Side-chain replacements in a minibinder against FtsE

The target is the cell division ATP-binding protein FtsE from Pseudomonadota.

Target sequence: MLELRHIGKAYANGQRVLTDLSYTLGDKEYVSIMGESGVGKSTLLNLIAGLDTPDSGEILIDGITITSLDDDAATRLRRKQFGFVFQAFHILPYLTLRQNIALPLLLNGAPRKLIEERTTQMLGEIGLHGRGQNFPHQLSGGELQRVAIARALIHRPKLILADEPTGNLDSDTAQQILMLMRTEIKENGASGILVTHSHATATTADKVLVLTKNGLAPIESAHTKDSHQRR

Starting binder sequence: MKLTPEEKQEYYSQQMVKGRSAQDQRLQELAQRFYDGEPLSPEERAEIRRLGRRARRRHPEEYEFLYDYYGFDGDDFLDFF

Computed backbone of the complex, before any changes:
């Protein structure tokens, strides 16, 4: 599915963020990435999305090197194969909920009948049935994030990237959003990467990884990297 | 930086005030008619393009996200709707 090969990245000031990072995400795998603030979690997501280029190494999706794509090809890849859920919802306030959810399908040129059918179904799945003509100001933060999740999945992408998707929600609402997101990722057969500082949030994924200066490792391996440990 | 729930509500309230300008309301009306399959005149299609460019300037963070991640360009608003 996704392969990171020896990824290196530094900020413009020369401060290294990622050093020789390698990882393989399998099909339909949903992983979370924890780490200290500033360790490079958002930088890693931007590299995977093709919004930034690594200084060294390669990123592959289904065996295709994406780090060599030009801007137009990278945009077409994101439009078709990625979904994004951010702490900032990025919902267009002058569009209805239905219009916001449909954006990736419209941009990919999907037939109008398909857009109407999928958007209606998705509104039901996120608990907003019959509200497609509402506007964002009529929604709570939790309801806005449900719309963002629907938009991220409406075109059935292969990979979902989430960055602190519940960081601004109360804990009960956050748990509902995380369970919805997990359910929709699994039902759409997608793979997912969830970046968070919250252990409670991280454990809603199938596997928990820690990003350190040494790369990505399972949280158990990050605590027990010792030669005498059984493998 | 993380936004609190109150900060997010404030942000969307401010964006909704911007979105209620007469120009954004007209854009929404034309976009809804187009989405519903109603034919638009050549003048109305040109109006959508003008209003879309103006909306991009009023809502830069949302358009920057959609442009960066999905390649959405406000000048292609008619093709979008």
């Amino acid at each position: 599915m996704l392969e990171l090969r020896h990824i290196g990245k530094a900020y413009a000031n020369g401060q290294r963020v990622l050093t020789d990072l390698s990882y393989t995400l399998g099909d339909k795998e949903y992983v979370s990435i924890m780490g200290e603030s500033g360790v490079g979690k958002s930088t890693l997501l931007n590299l995977i999305a093709g919004l930034d280029t690594p200084d060294s190494g390669e990123i592959l999706i289904d065996g295709i090197t994406i780090t060599s794509l030009d801007d137009d090809a990278a945009t077409r890849l994101r439009r078709k194969q990625f979904g994004f859920v951010f702490q900032a919802f990025h919902i267009l306030p002058y569009l209805t909920l239905r219009q916001n959810i449909a954006l990736p399908l419209l941009l990919n040129g999907a037939p109008r009948k398909l857009i109407e059918e999928r958007t209606t179904q998705m509104l039901g799945e996120i608990g907003l049935h019959g509200r497609g003509q509402n506007f964002p100001h009529q929604l709570s933060g939790g309801e806005l994030q449900r719309v963002a999740i629907a938009r991220a999945l409406i075109h059935r992408p292969k990979l979902i990237l989430a960055d602190e998707p519940t960081g601004n929600l109360d804990s009960d609402t956050a748990q509902q959003i995380l369970m919805l997101m997990r359910t929709e990722i699994k039902e759409n057969g997608a793979s997912g990467i969830l970046v968070t500082h919250s252990h409670a949030t991280a454990t809603t994924a199938d596997k928990v990884l820690v990003l350190t200066k040494n790369g990505l490792a399972p949280i158990e391996s990050a605590h027990t990297k010792d030669s005498h440990q059984r493998r | 930086m993380k936004l609190t729930p109150e900060e997010k509500q404030e942000y969307y309230s401010q964006q909704m005030v911007k979105g209620r300008s007469a120009q954004d309301q007209r854009l929404q009306e034309l976009a809804q008619r187009f989405y519903d399959g109603e034919p638009l005149s050549p003048e109305e299609r040109a109006e959508i393009r003008r209003l879309g460019r103006r909306a991009r300037r009023r809502h830069p963070e949302e358009y920057e996200f959609l442009y960066d991640y999905y390649g959405f360009d406000g000048d292609d608003f008619l093709d979008f709707f």

All structures and outcomes here are computed predictions, untested by experiment.

Trial 1. For binder replacements Phe65 to Asn and Phe80 to Pro, predicted binding deteriorates from the starting design. Phe65 originally contacts target Phe84, Phe86 and His90, and Phe80 covers target Leu103, Leu106 and Leu107. The variant cannot be placed reliably, perhaps because it gives up nonpolar surface at both sites.

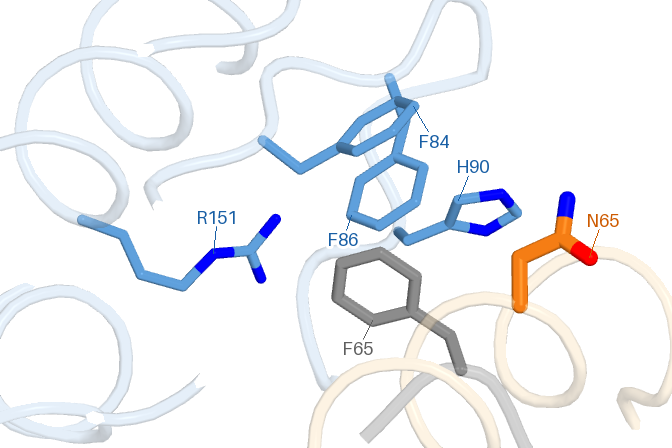
Phe65 to Asn, with the old side chain gray, the new one orange, and target Phe84, Phe86 and His90 blue. Dashes in these pictures mark polar contacts in a single prediction; the description keeps to bonds found in a majority of the models.

Trial 2. With Glu61 to Ala and Tyr70 to Ser in place, predicted binding falls. Glu61 only grazes target His90, whereas Tyr70 lies against target Arg79, Pro104 and Leu107. Losing that ring is the likelier cause, but no dependable complex emerges to confirm it.

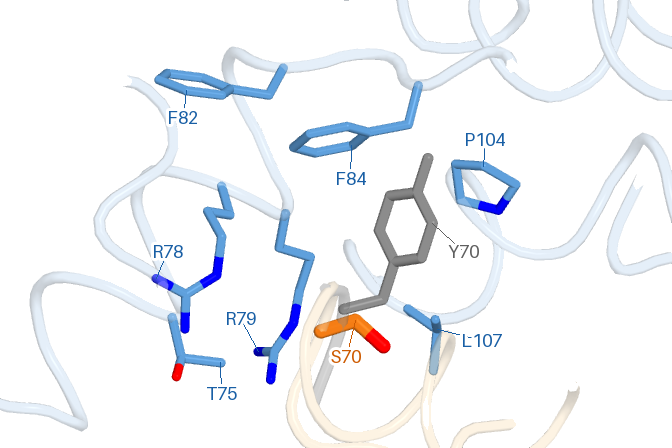
Tyr70 to Ser, beside target Arg79, Pro104 and Leu107.

Trial 3. With His59 to Tyr and Phe81 to Trp, the target is predicted to be engaged better, and both replacements are kept. Tyr59 retains target Tyr94 and adds Pro93. Trp81 stays on target Gln99 but loses Leu95 and a backbone hydrogen bond to Arg112. The longer reach of Tyr59 may help, although its contribution is not isolated.

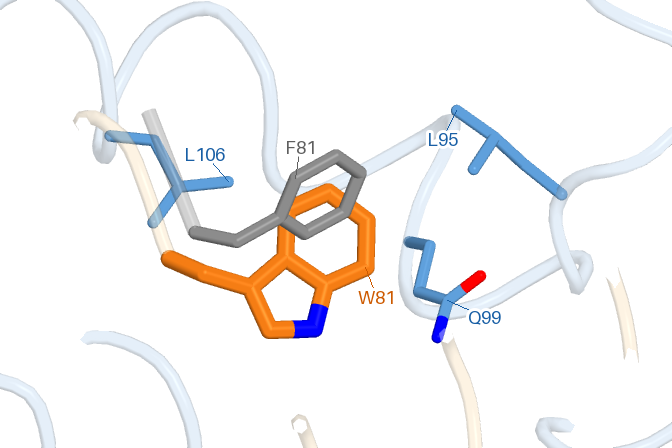
Phe81 to Trp, near target Leu95, Gln99 and Leu106.

Trial 4. Gln28 to Ile and Trp81 to Phe on the binder send predicted binding far below the best design so far, leaving the binder's placement uncertain. Gln28 contacts target Tyr94 and Phe135 and hydrogen-bonds to the Pro93 backbone, while Trp81 rests on target Gln99. An isoleucine side chain cannot supply that bond, which may contribute.

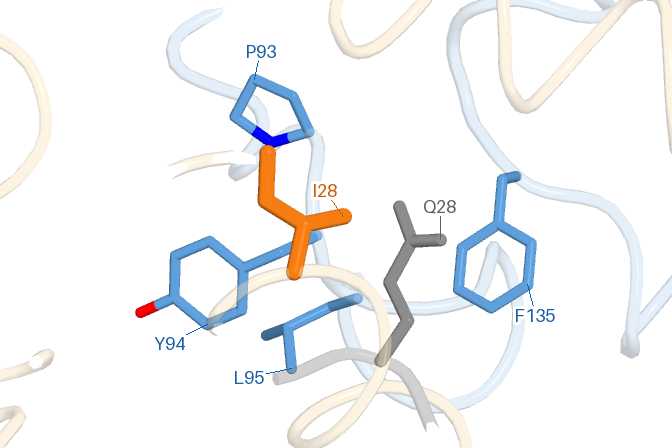
Gln28 to Ile, overlaid on the earlier pose, with target Pro93, Tyr94 and Phe135.

Trial 5. Phe65 to Asn and Pro in place of Phe80, now applied to the trial 3 design, give what looks like a worse binder in the model. Asn65 keeps target His90 but loses Phe84 and Phe86. Pro80 merely brushes target Leu106, where phenylalanine covers Leu106 and Leu107. Binder Phe77 picks up Leu106, apparently without making up for the missing rings.

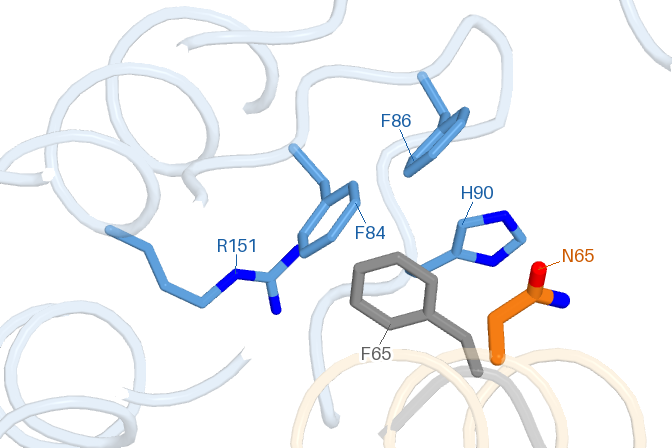
Phe65 to Asn, facing target Phe84, Phe86 and His90.

Trial 6. For Tyr63 to Trp, the prediction is that binding deteriorates. Tryptophan still meets target Leu92 but loses both packing and a hydrogen bond with target Tyr94, suggesting that this polar link matters more than ring size.

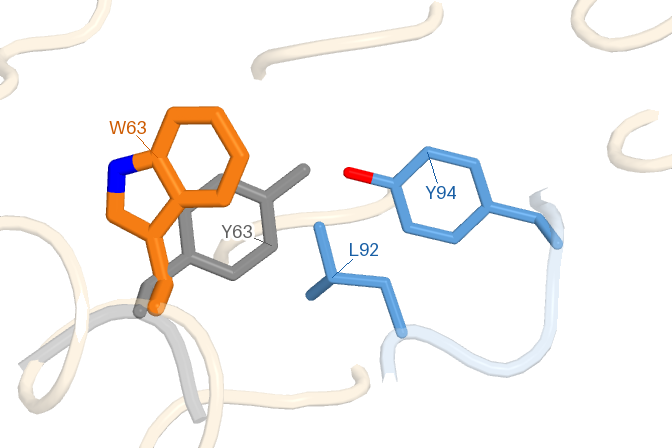
Tyr63 to Trp, beside target Leu92 and Tyr94.

Trial 7. With Arg20 to Leu and Tyr35 to Trp in place, predicted binding rises, and both carry forward. Position 20 moves from target His137 to Tyr94 and Phe135. Position 35 trades target Arg98 and a backbone hydrogen bond to Arg112 for Gln99, Ala102 and Leu106. Either replacement may help by burying more nonpolar surface.

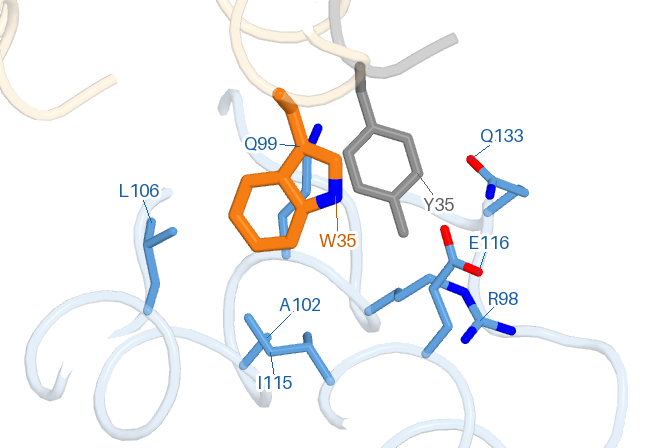
Tyr35 to Trp, among target Arg98, Gln99, Ala102 and Leu106.

Trial 8. With Tyr59 to Phe and Glu61 to Asp, modelled engagement is worse than for the best design so far. Phe59 keeps target Pro93 and Tyr94, and position 61 still skims target His90. Binder Asp24 leaves target Tyr94, but contacts at the replaced positions do not explain the decline.

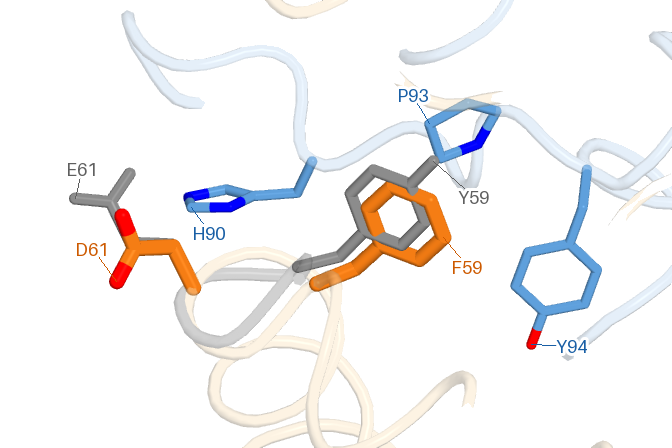
Tyr59 to Phe and Glu61 to Asp, with target His90, Pro93 and Tyr94.

Trial 9. Leu20 to Trp on the binder brings predicted binding down. Tryptophan keeps target Phe135 but exchanges Tyr94 for His137, and binder Asp24 also loses Tyr94. The bulky ring may fit less well than leucine beside that tyrosine.

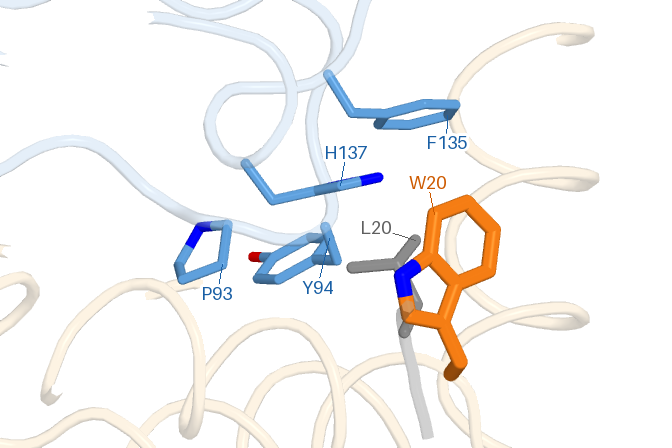
Leu20 to Trp, near target Tyr94, Phe135 and His137.

Trial 10. The Gln28 to Asn variant is predicted to be a better binder and becomes the best design so far. Glutamine at this stage contacts only target Phe135. Asparagine keeps that contact and hydrogen-bonds to target Gln99 and the Tyr94 backbone, so the shorter amide seems better positioned. Binder Asp36 also gains a backbone hydrogen bond to target Arg112.

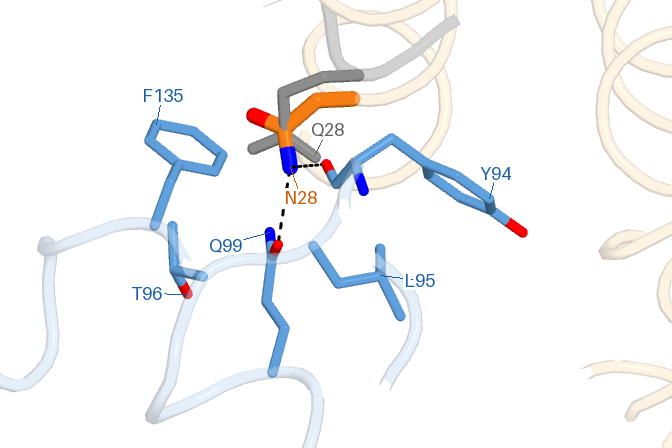
Gln28 to Asn, with target Tyr94, Gln99 and Phe135.

Trial 11. For Leu27 to Val and Asp36 to Glu, predicted binding deteriorates sharply. Val27 still touches target Tyr94, while Glu36 loses the backbone hydrogen bond to target Arg112. Valine's shorter reach and poorer suitability for helices may contribute, but the contacts hardly explain so large a drop.

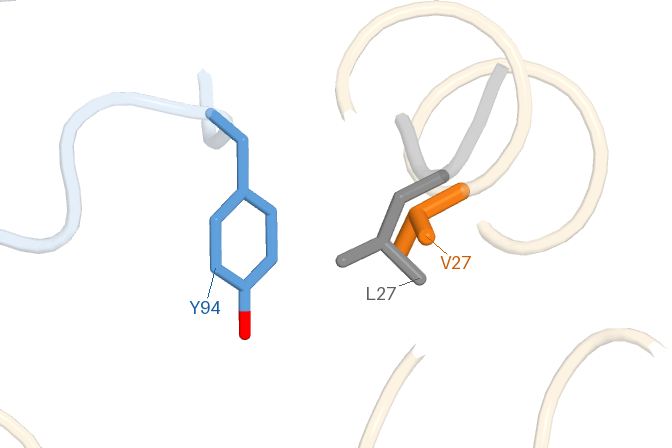
Leu27 to Val, beside target Tyr94.

Trial 12. With Phe65 to Trp and Phe72 to His in place, predicted binding falls steeply. Trp65 retains target Phe84, Phe86 and His90, but His72 leaves target Leu107 and only grazes Asp72 and Thr75. The binder shifts, and its Leu66 loses target Leu103. Added bulk at 65, added polarity at 72, or both could be responsible.

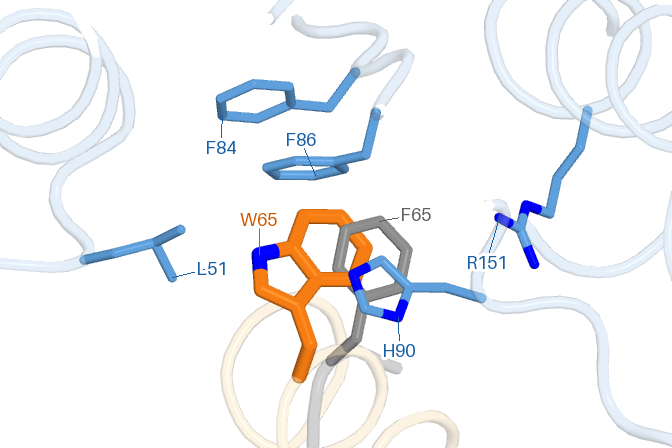
Phe65 to Trp, facing target Phe84, Phe86 and His90.

Trial 13. With Asp24 to Val and Tyr70 to Ile, the target is predicted to be engaged far less well. Beforehand, Asp24 meets target Tyr94, and Tyr70 meets target Pro104 and Leu107. The variant has no reliable docked arrangement. Both new side chains branch close to the backbone, which may unsettle their helices, and position 70 again loses its ring.

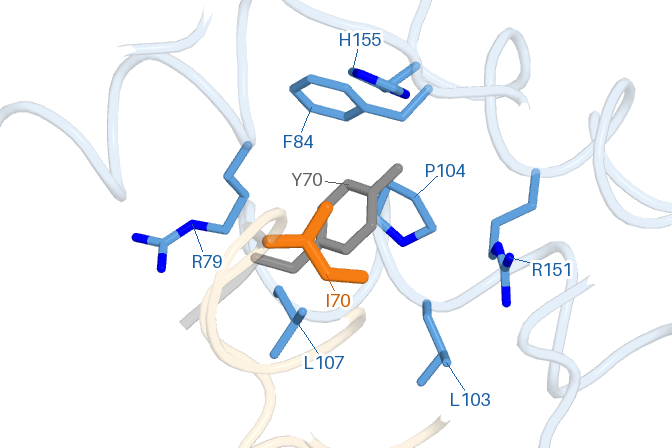
Tyr70 to Ile, among target Arg79, Pro104 and Leu107.

Trial 14. Ala31 to Ile and Tyr63 to His on the binder move predicted binding up, and both are kept. Ile31 reaches target Tyr94 and Leu95 where alanine makes no lasting contact, plausibly filling a gap. His63 preserves packing on target Leu92 and Tyr94 and the hydrogen bond to Tyr94. Elsewhere, binder Phe80 gains target Leu106, and binder Trp81 gains target Arg112 and a hydrogen bond to the Ala110 backbone, while binder Asp36 loses its bond to Arg112. Neither replacement can be credited alone.

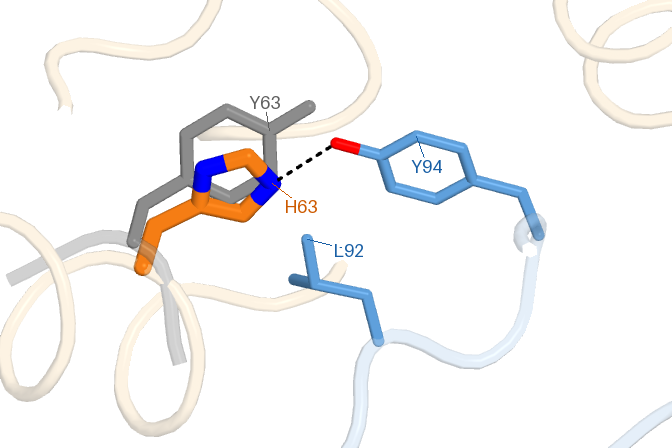
Tyr63 to His, beside target Leu92 and Tyr94.

Trial 15. The variant with Ser13 to Arg and Trp81 to Phe looks neither better nor worse in the model and is not kept. Neither residue at 13 holds a target contact. Phe81 retains target Leu106 but loses Ala110, Arg112 and Ile115. New contacts from binder Met16 to target Gln133 and Asn134, and from binder Val17 to target Phe135, may compensate.

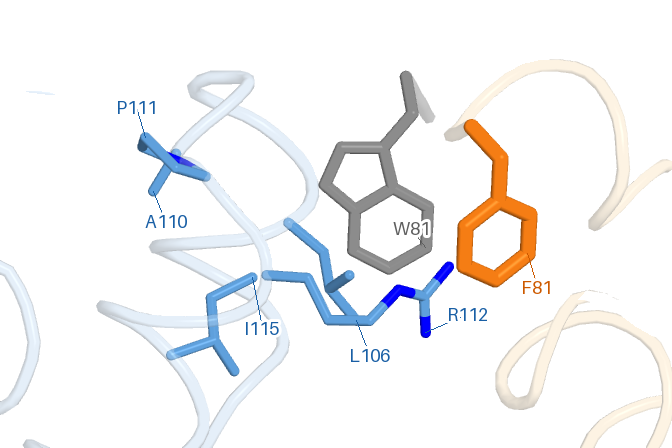
Trp81 to Phe, with target Leu106, Ala110, Arg112 and Ile115.

Trial 16. For Phe80 to His, predicted binding holds about steady, and the best design so far stands. His80 keeps target Leu107 but loses Leu106, and binder Trp81 loses target Ala110, Arg112 and Ile115. These contacts of the binder's tail therefore seem to contribute little.

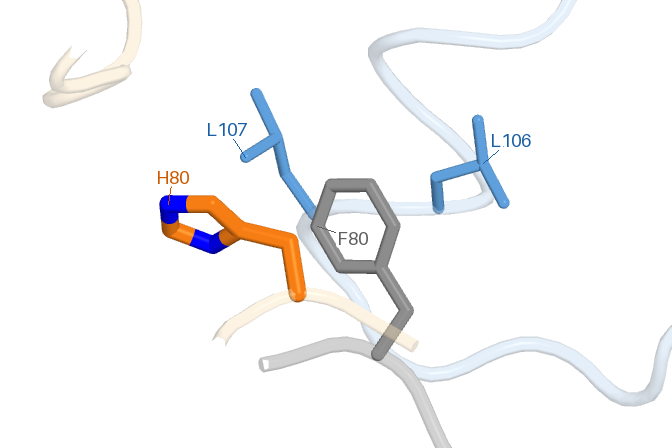
Phe80 to His, beside target Leu106 and Leu107.

Trial 17. With Gln15 to Ser and Trp81 to Phe in place, predicted binding stays roughly level, and neither is adopted. Ser15 touches target Phe135 where glutamine has no stable partner, and Phe81 again keeps only target Leu106. The effects may cancel, or both may be small.

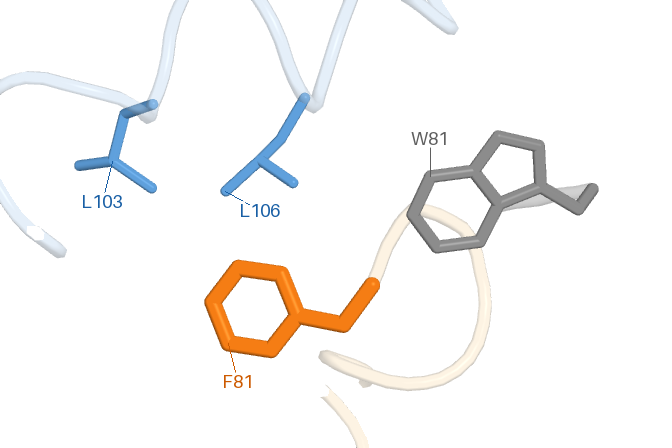
Trp81 to Phe, with the old binder overlaid on the new pose, near target Leu103 and Leu106.

The best design overall comes from trial 14 and is predicted to bind far better than the start, with a confidently modelled interface. It carries Arg20 to Leu, Gln28 to Asn, Ala31 to Ile, Tyr35 to Trp, His59 to Tyr, Tyr63 to His and Phe81 to Trp.

Final binder sequence: MKLTPEEKQEYYSQQMVKGLSAQDQRLNELIQRFWDGEPLSPEERAEIRRLGRRARRRYPEEHEFLYDYYGFDGDDFLDFW

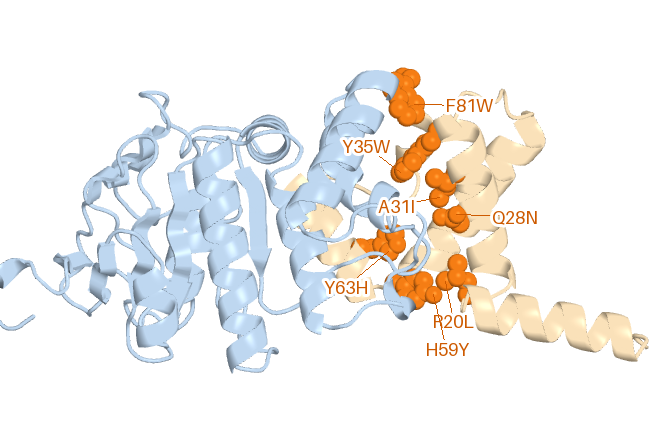
The final complex, with the target pale blue, the binder pale orange and side chains that differ from the start as orange spheres.

The predictions favor a binder that surrounds target Tyr94 with aliphatic side chains at 27 and 31, tyrosine at 59 and a hydrogen-bonding histidine or tyrosine at 63. A short amide at 28 links the Tyr94 backbone and target Gln99. Nearby, leucine at 20 covers target Phe135, and tryptophan at 35 reaches target Gln99 and Leu106. They also favor retaining binder Phe65 and Tyr69 against target Phe84 and Phe86, and binder Tyr70 and Phe72 against target Leu107. In the final design, positions 80 and 81 tolerate the other rings tried.

The predictions disfavor tryptophan at 20 or 63. On the less certain evidence of paired replacements, they also argue against removing the rings at 65 and 70, enlarging 65 while making 72 polar, and placing valine at 24 or 27, isoleucine at 28 or proline at 80.